Designing a nanobody against a Vibrio parahaemolyticus transcriptional regulator

The target is a helix-turn-helix transcriptional regulator from Vibrio parahaemolyticus, or possibly one domain of it, and the binder is a 118-residue nanobody.

Target sequence: MELSKPTKLLATGKVLELLGVSRSSLDKLGQDGKFPKPLRVVKNRNSWPDSEVRMMILVFSSDASDDVIKSKVKEIEEARKGLI

Starting nanobody: QVQLVESGGGLVQAGGSLRLSCVVSGSISSRSIAGWYRQAPGKQRELVAAITINGGPNYVDSVKGRFTISKDNAKKTVYLQMNSLKPEDTADYFCNLLYISDGMRAVWGQGTQVTVSS

Predicted starting complex, target first:
């Protein structure tokens, strides 16, 4: 089952490490629609599925335009609705 | 100021292995993503694998299980171990450093040729 892996949720600090960005840069990416919105599974704590963060690393590394990045973010957020 | 030099390419038979090295001169920011890319003749350059200094490796589907990206911070070197090579892996291989916080600014190496014969 190649597509059915357990989803690990990452806190903000781990996301910053994986992306190599500051918190302010992550916030700006989110504000610009260039990074998926966090999940609030735990009160007052942002989290992101590990698979989504790693997908975004590949997207950023693929010389994608802003429009392609934003389109991928929307695709990722829509896919979440199917995985609840 | 920051320069990247790839090495380790060459001719190898299908099923064989090669290890590419990307040596970084100058200062490396902890806020960079190292990547390996390839470009076959007449094709667009495509991502193969990426790794951050404090994160783990990430791969495109076509190389998962065959290629391993790694780094040695002391030597300022990023590696691409390529196993089970196929003729379709033939390409120029490039490394880069990507700075997401700097507007996606990238620094590229000059590349190293990999040829996989059947």

The site on the target includes a helix-and-loop stretch from K14 to L29 and another from R54 to I69. Numbering is sequential along each chain, without an antibody scheme. At the start, the nanobody reaches the site with R31 in CDR1, T52 and N58 in CDR2, L98, I100, S101 and M104 in CDR3, and framework residues Y37 and L47.

Every structure and every effect on binding here is a computer's prediction, and none has been measured. Each mutant is made from the running best and compared with it.

Mutant 1. Q: What does G55Y/S101Y do to the starting design? A: Predicted affinity falls sharply. Before the change, the binder's G55 in CDR2 only grazes target L18, and its S101 in CDR3 hydrogen bonds to target S25. The mutant yields no reliable bound model, so its contacts cannot be read. Either tyrosine may be too bulky for a place held by so small a residue. The starting design stays.

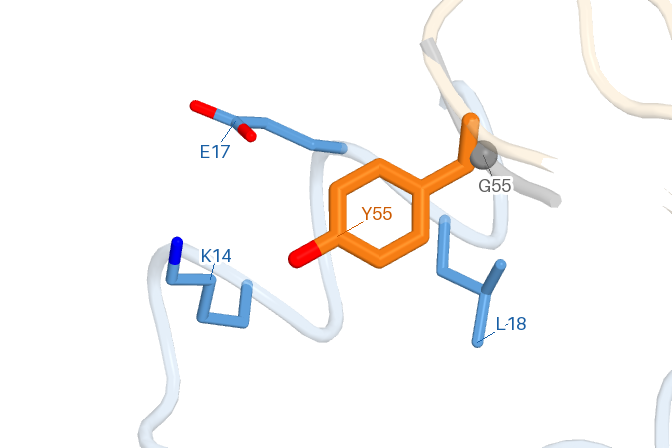
Binder mutation G55Y beside target K14, E17 and L18, with the old side chain in gray, the new one in orange and target residues in blue. Throughout, dashed lines are the polar contacts of just the one model drawn; some don't hold up in repeat predictions, and the text doesn't count them.

Mutant 2. Q: How does P57E/L98F fare? A: It scores far below the starting design and is dropped. The binder's P57 in CDR2 lies at the edge of target R54, and its L98 in CDR3 rests against target F60. Glutamate might in principle pair with the arginine, and phenylalanine stack with the ring, but no trustworthy complex emerges. Lost loop rigidity and crowding are both possible causes.

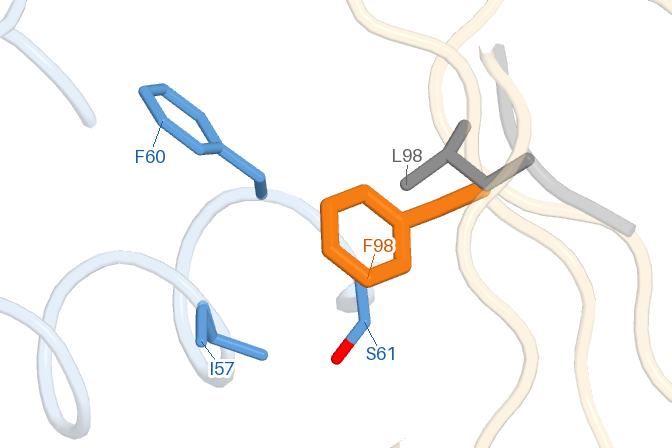
Binder mutation L98F with target I57, F60 and S61.

Mutant 3. Q: What follows from G56L/N58V in CDR2? A: Predicted binding is improved. The binder's G56 hardly reaches target L18 and R54, whereas L56 packs against both. V58 gives up the asparagine's hydrogen bond to target R54, keeps the packing on R54 and L58, and adds I57. Elsewhere, binder I100 gains target L19, while binder R31 and T52 lose backbone hydrogen bonds and R31 leaves target S22. Covering nonpolar surface seems to outweigh these losses. Both mutations enter the running best.

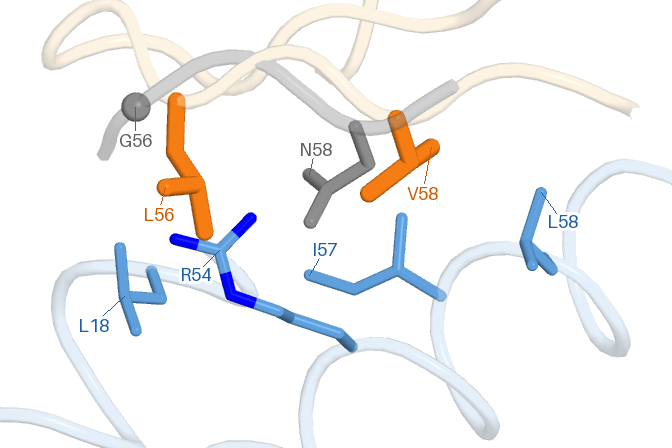
Binder mutations N58V and G56L with target L18, R54, I57 and L58.

Mutant 4. Q: What is the effect of L56F/D102S? A: The pair is expected to reduce affinity. Binder F56 keeps the leucine's contacts with target L18 and R54 and adds I57. In CDR3, D102 has no steady partner, while S102 touches target K28 and hydrogen bonds through its backbone to target K34. These added contacts do not explain the decline, and neither mutation is kept.

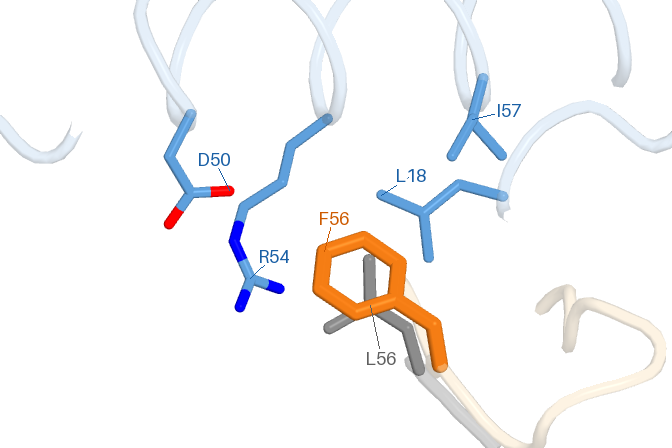
Binder mutation L56F with target L18, D50, R54 and I57.

Mutant 5. Q: How does I53P/S101E compare with the running best? A: Predicted affinity rises. The binder's S101 by now only skims target G20, V21 and S25. E101 packs on V21 and hydrogen bonds to the S22 backbone and to the S22 and S25 side chains, a natural fit for a carboxylate among hydrogen bond donors. In CDR2, I53 brushes target E17, and P53 lightly meets E17, L18 and G20. The glutamate is the likelier contributor, though it is not tested alone. Both are carried forward.

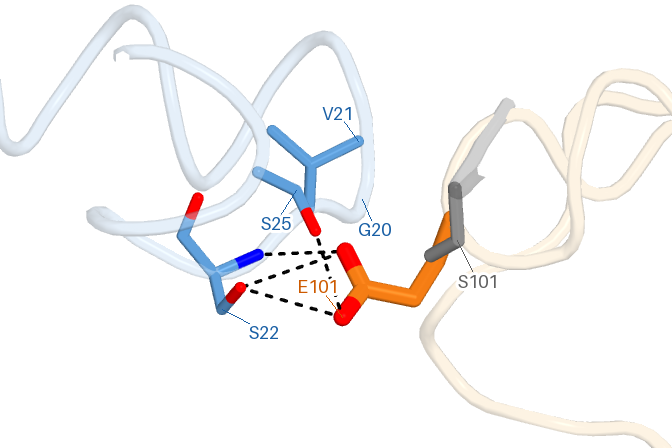
Binder mutation S101E with target G20, V21, S22 and S25.

Mutant 6. Q: What happens with R31E/I33P in CDR1? A: This mutant is predicted to be very harmful, and no dependable pose is found. In the running best, binder R31 lies against target G20, and binder I33 sits just within reach of target L18, L19, I57 and S61. Proline could distort the backbone beside that mostly nonpolar patch, or the charge reversal could be responsible. Both are discarded.

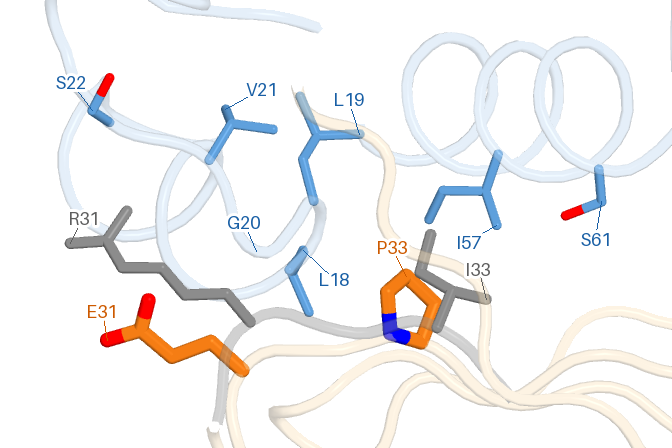
Binder mutations I33P and R31E with target L18, L19, G20, V21, S22, I57 and S61.

Mutant 7. Q: Where does V58F/M104Y stand? A: It scores below the running best and is set aside. Binder F58 retains target R54 and I57 but loses the valine's contact with L58, and nearby binder L56 comes off target R54. Y104 in CDR3 keeps the methionine's contact with target F60 and adds K34 and I69. One reading is that the ring at 58 disturbs a snug CDR2 fit, though the tyrosine may also play a part.

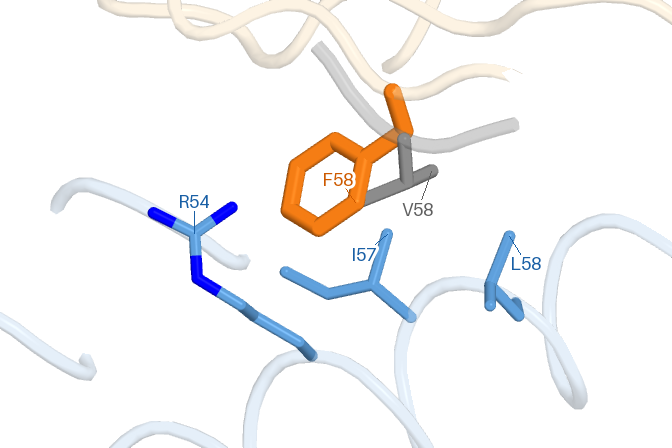
Binder mutation V58F with target R54, I57 and L58.

Mutant 8. Q: What does E101L/M104L do in CDR3? A: Predicted binding is greatly reduced. Binder L101 still touches target V21 but cannot make the glutamate's hydrogen bonds to S22 and S25. L104 rests on target F60 just as methionine does, and binder L98 picks up target S61. The missing polar bonds are the most apparent cause, since leucine offers the serines no partner. The running best stands.

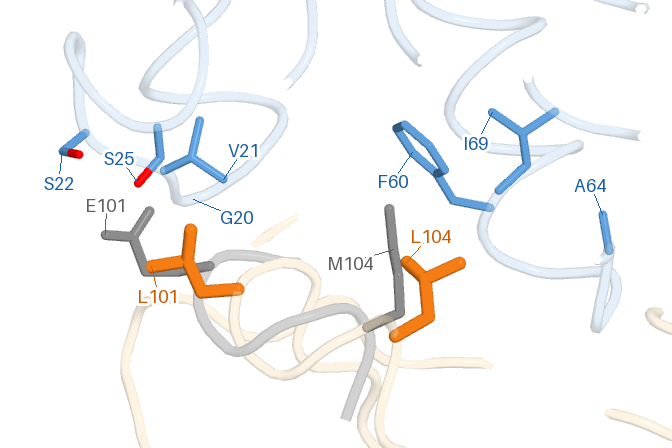
Binder mutations E101L and M104L with target G20, V21, S22, S25, F60, A64 and I69.

Mutant 9. Q: What comes of A50F/L56I in CDR2? A: Predicted affinity drops steeply, and the nanobody shifts on the target. Binder A50 is only just in contact with target S61, whereas F50 presses on I57. I56 loses the leucine's packing on target L18 and R54 and merely grazes K14 and E17. Binder L47 leaves target S61, binder T52 leaves target I57, and binder Y37 trades its bond to the S61 backbone for one to the side chain. New contacts from binder I33 and Y37 do not compensate. The large ring may pry the interface out of position, and neither mutation is retained.

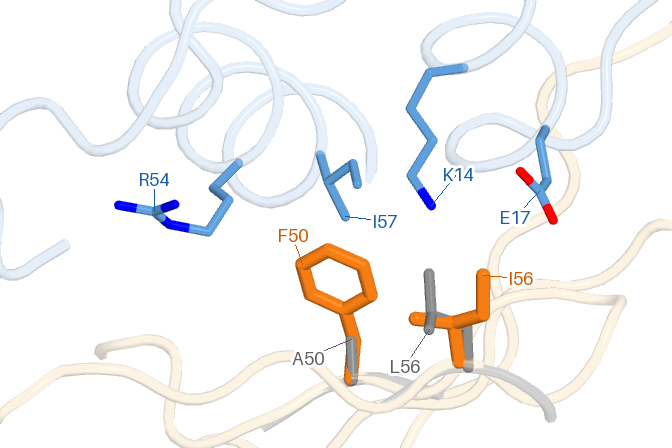
Binder mutations L56I and A50F with target K14, E17, R54 and I57, the old binder overlaid on the new pose.

Mutant 10. Q: How does P53R/L98I turn out? A: It is expected to reduce affinity, so the running best stays. The binder's P53 lightly touches target E17, L18 and G20, but R53 finds no lasting partner, even with acidic E17 in the area. Binder I98 meets target S61 in place of the leucine's F60. Losing that nonpolar contact is a plausible cost, although the two mutations cannot be separated.

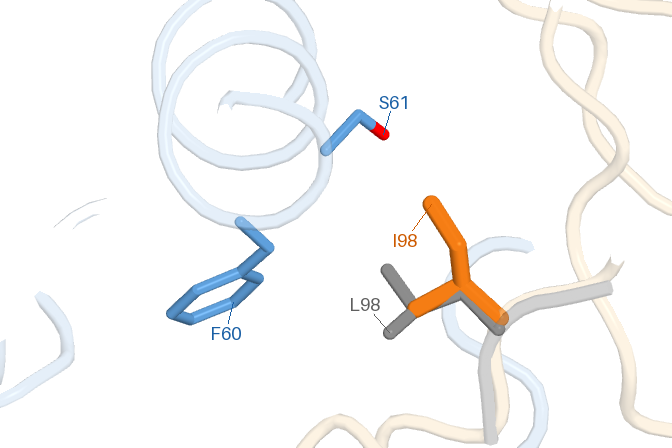
Binder mutation L98I with target F60 and S61.

Mutant 11. Q: What is the result of A50L/P57N in CDR2? A: The mutant scores far below the running best and is not adopted. Binder L50 only brushes target I57 and S61, gaining little over alanine. The backbone of binder P57 at this stage hydrogen bonds to target R54, and N57 loses that bond. Binder L98 gains target S61, but binder L47, V58 and E101 lose packing on target S61, I57 and V21 respectively. As with mutants 2 and 9, the loop may need its proline, little bulk at 50, or both.

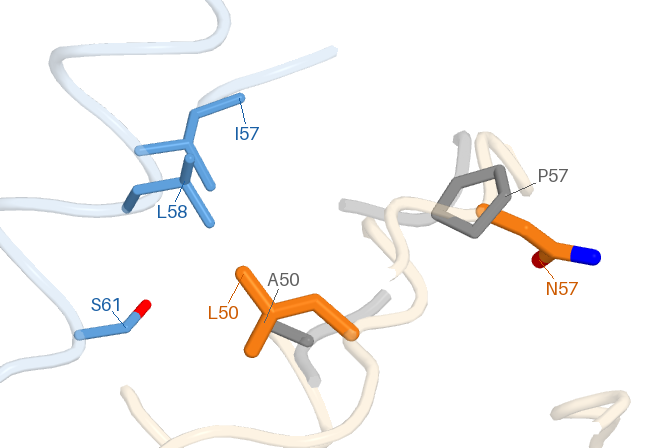
Binder mutations A50L and P57N with target I57, L58 and S61.

Mutant 12. Q: What about N54D/Y59L? A: Predicted binding is essentially unchanged. Binder D54 in CDR2 keeps the asparagine's packing on target L18 and forms a salt bridge with K14, but also sits near the like charge of E17. Binder L59 loses the tyrosine's faint contact with target L58, and binder T52 and V58 come off target I57. The attraction may be cancelled by the repulsion and lost packing. The running best is left as it is.

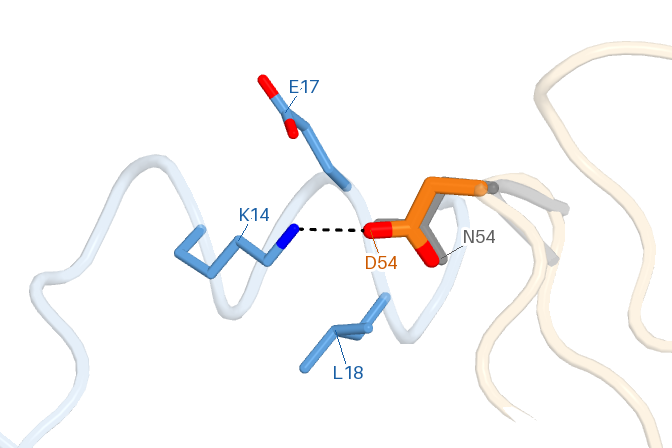
Binder mutation N54D with target K14, E17 and L18.

Mutant 13. Q: How does T52S/M104R perform? A: It is expected to enhance affinity. Binder R104 packs on target F60, as methionine does, and also hydrogen bonds to the backbone of F60, S62 and A64. Arginine suits this place where a helix ends, offering a long nonpolar stem and a tip that can reach exposed carbonyls. Binder S52 keeps target L18 but loses the threonine's I57, while binder P53 gains target L19 and binder L98 gains target S61. The arginine probably matters more, but the two arrive together, and both join the running best.

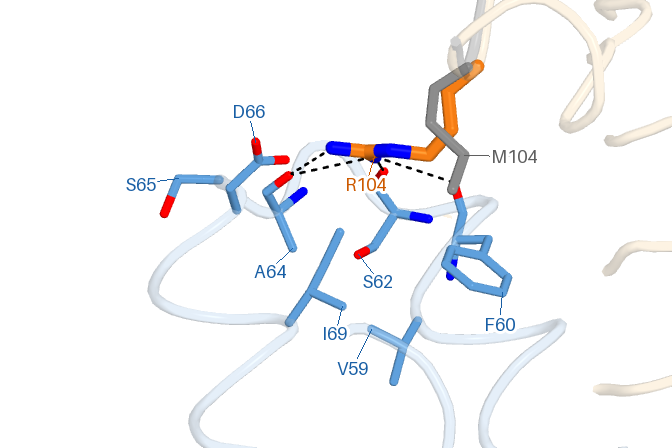
Binder mutation M104R with target V59, F60, S62, A64, S65, D66 and I69.

Mutant 14. Q: What does I33W/I100H bring? A: Predicted affinity falls a long way. Binder W33 in CDR1 touches target I57, as the isoleucine now does. In CDR3, I100 spans target L19, V21 and F60, but H100 keeps only F60. Binder R31, Y37 and S52 also lose packing, and new bonds from binder R105 to target S61 and D63 do not make up for it. A polar ring seems ill suited to this hydrophobic patch, and tryptophan may add crowding. Neither is kept.

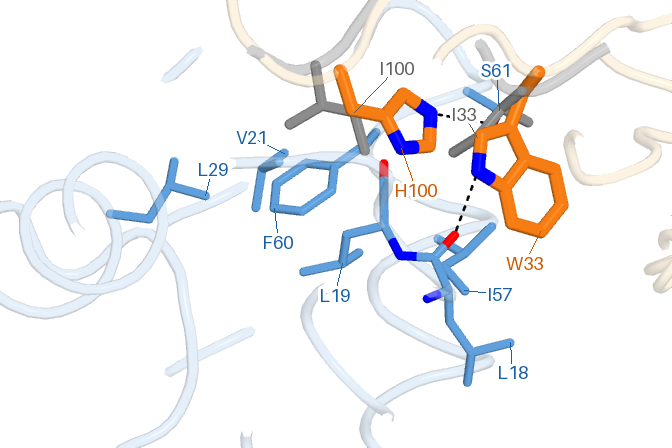
Binder mutations I100H and I33W with target L18, L19, V21, L29, I57, F60 and S61.

Mutant 15. Q: What is predicted for R31S/R104K? A: The pair is predicted to be harmful and is dropped. Binder S31 lies against target G20 just as arginine does. Binder K104 packs on target F60 and I69 and keeps the backbone hydrogen bond to A64, but loses those to F60 and S62. This suggests that positive charge alone cannot replace the arginine's broad hydrogen-bonding tip.

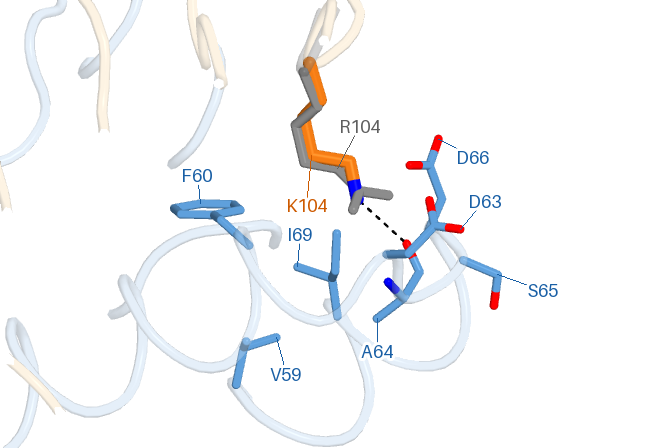
Binder mutation R104K with target V59, F60, D63, A64, S65, D66 and I69.

Mutant 16. Q: How does L56Y/E101I compare? A: It scores well below the running best, a large loss that leaves the design as it was. Binder Y56 keeps target L18 and R54, adds I57, and hydrogen bonds to D50 and R54, while binder R104 gains target I69. Binder I101 packs on target V21 and S25 but forfeits the glutamate's hydrogen bonds. As in mutant 8, removing that carboxylate is the likely cost, though mutant 4 leaves a ring at 56 under suspicion too.

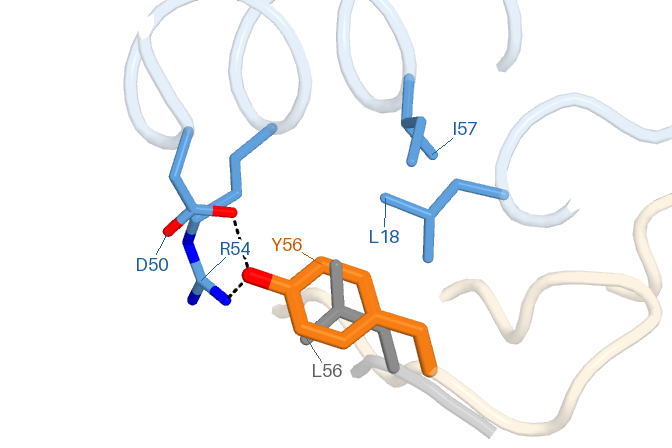
Binder mutation L56Y with target L18, D50, R54 and I57.

Mutant 17. Q: What happens with Y59W/R104H? A: Predicted binding is reduced. Binder W59, like the tyrosine, only skims target L58. Binder H104 stays on target F60 but makes none of the arginine's backbone hydrogen bonds, and binder L98 loses target S61. Histidine is probably too short to span that stretch of backbone. The running best holds.

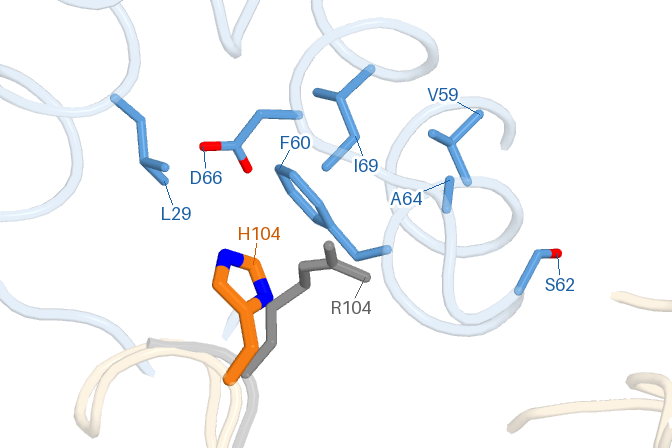
Binder mutation R104H with target L29, V59, F60, S62, A64, D66 and I69.

Mutant 18. Q: What is the effect of R104S/R105K in CDR3? A: Predicted affinity falls, and the mutations are not kept. Binder S104 has no steady contact with the target, giving up both the packing on F60 and the bonds to the F60, S62 and A64 backbone. Neither arginine nor lysine at binder position 105 engages the target consistently, so the loss most likely comes from 104.

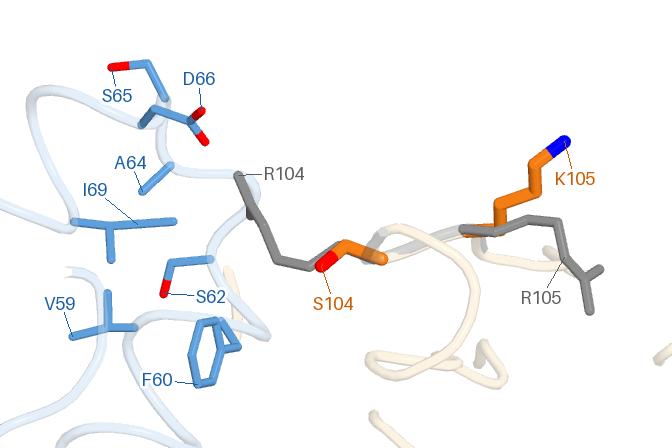
Binder mutations R104S and R105K with target V59, F60, S62, A64, S65, D66 and I69.

Mutant 19. Q: Where does R31S/I100V land? A: It is predicted to be harmless, scoring about level with the running best without replacing it. Binder S31 again keeps target G20. Binder V100 holds target V21 and F60 and loses only L19, so a smaller nonpolar side chain appears adequate. The apparent tolerance of R31S also points to R104K as the cause of the decline in mutant 15.

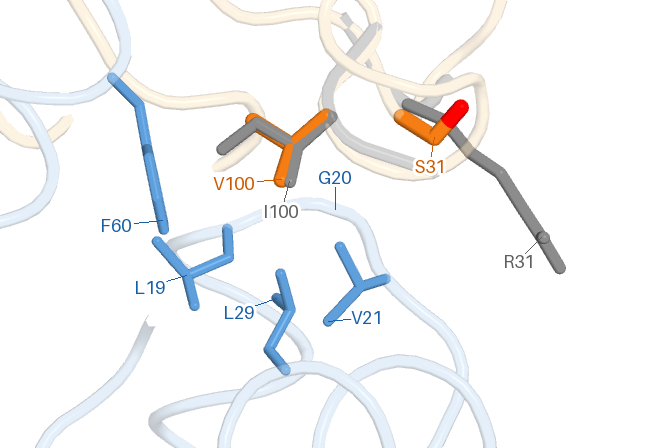
Binder mutations I100V and R31S with target L19, G20, V21, L29 and F60.

The best design overall is mutant 13, which carries T52S/I53P/G56L/N58V/S101E/M104R. Its predicted binding is far better than that of the starting nanobody, and its interface is modelled with confidence.

Final nanobody: QVQLVESGGGLVQAGGSLRLSCVVSGSISSRSIAGWYRQAPGKQRELVAAISPNGLPVYVDSVKGRFTISKDNAKKTVYLQMNSLKPEDTADYFCNLLYIEDGRRAVWGQGTQVTVSS

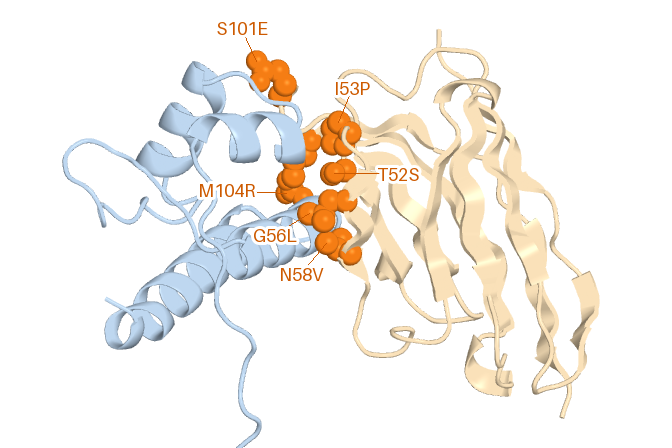
The whole final complex, with the target in pale blue, the binder in pale orange and side chains that differ from the start as orange spheres.

The predictions favor a binder that covers the target's hydrophobic surface with medium-sized aliphatic side chains and anchors CDR3 with hydrogen bonds. Because mutations come in pairs, the preferences at single positions are inferences.

In CDR2, the favored residues are leucine at 56, against target L18 and R54, and valine at 58, against target R54, I57 and L58. Between them, binder P57 bonds to target R54 through its backbone, while binder S52 and P53 meet target L18 and L19. In CDR3, leucine at 98 and isoleucine or valine at 100 cover target F60, with 100 also reaching V21. Glutamate at 101 suits target S22 and S25, and arginine at 104 suits the backbone of target F60, S62 and A64. Binder I33 adds packing on target I57, and framework Y37 and L47 hold target S61. Binder position 31 accepts arginine or serine.

The predictions argue against nonpolar replacements for binder E101, substitutes for R104, a polar ring at 100, and changes to I33 or P57. Added bulk at binder positions 50 and 55 and aromatic rings at 56, 58 and 98 also appear only in mutants with weaker predicted binding. Extra contacts alone do not reliably raise predicted affinity on this target, particularly when they come at the cost of existing hydrogen bonds in CDR3 or close packing in CDR2.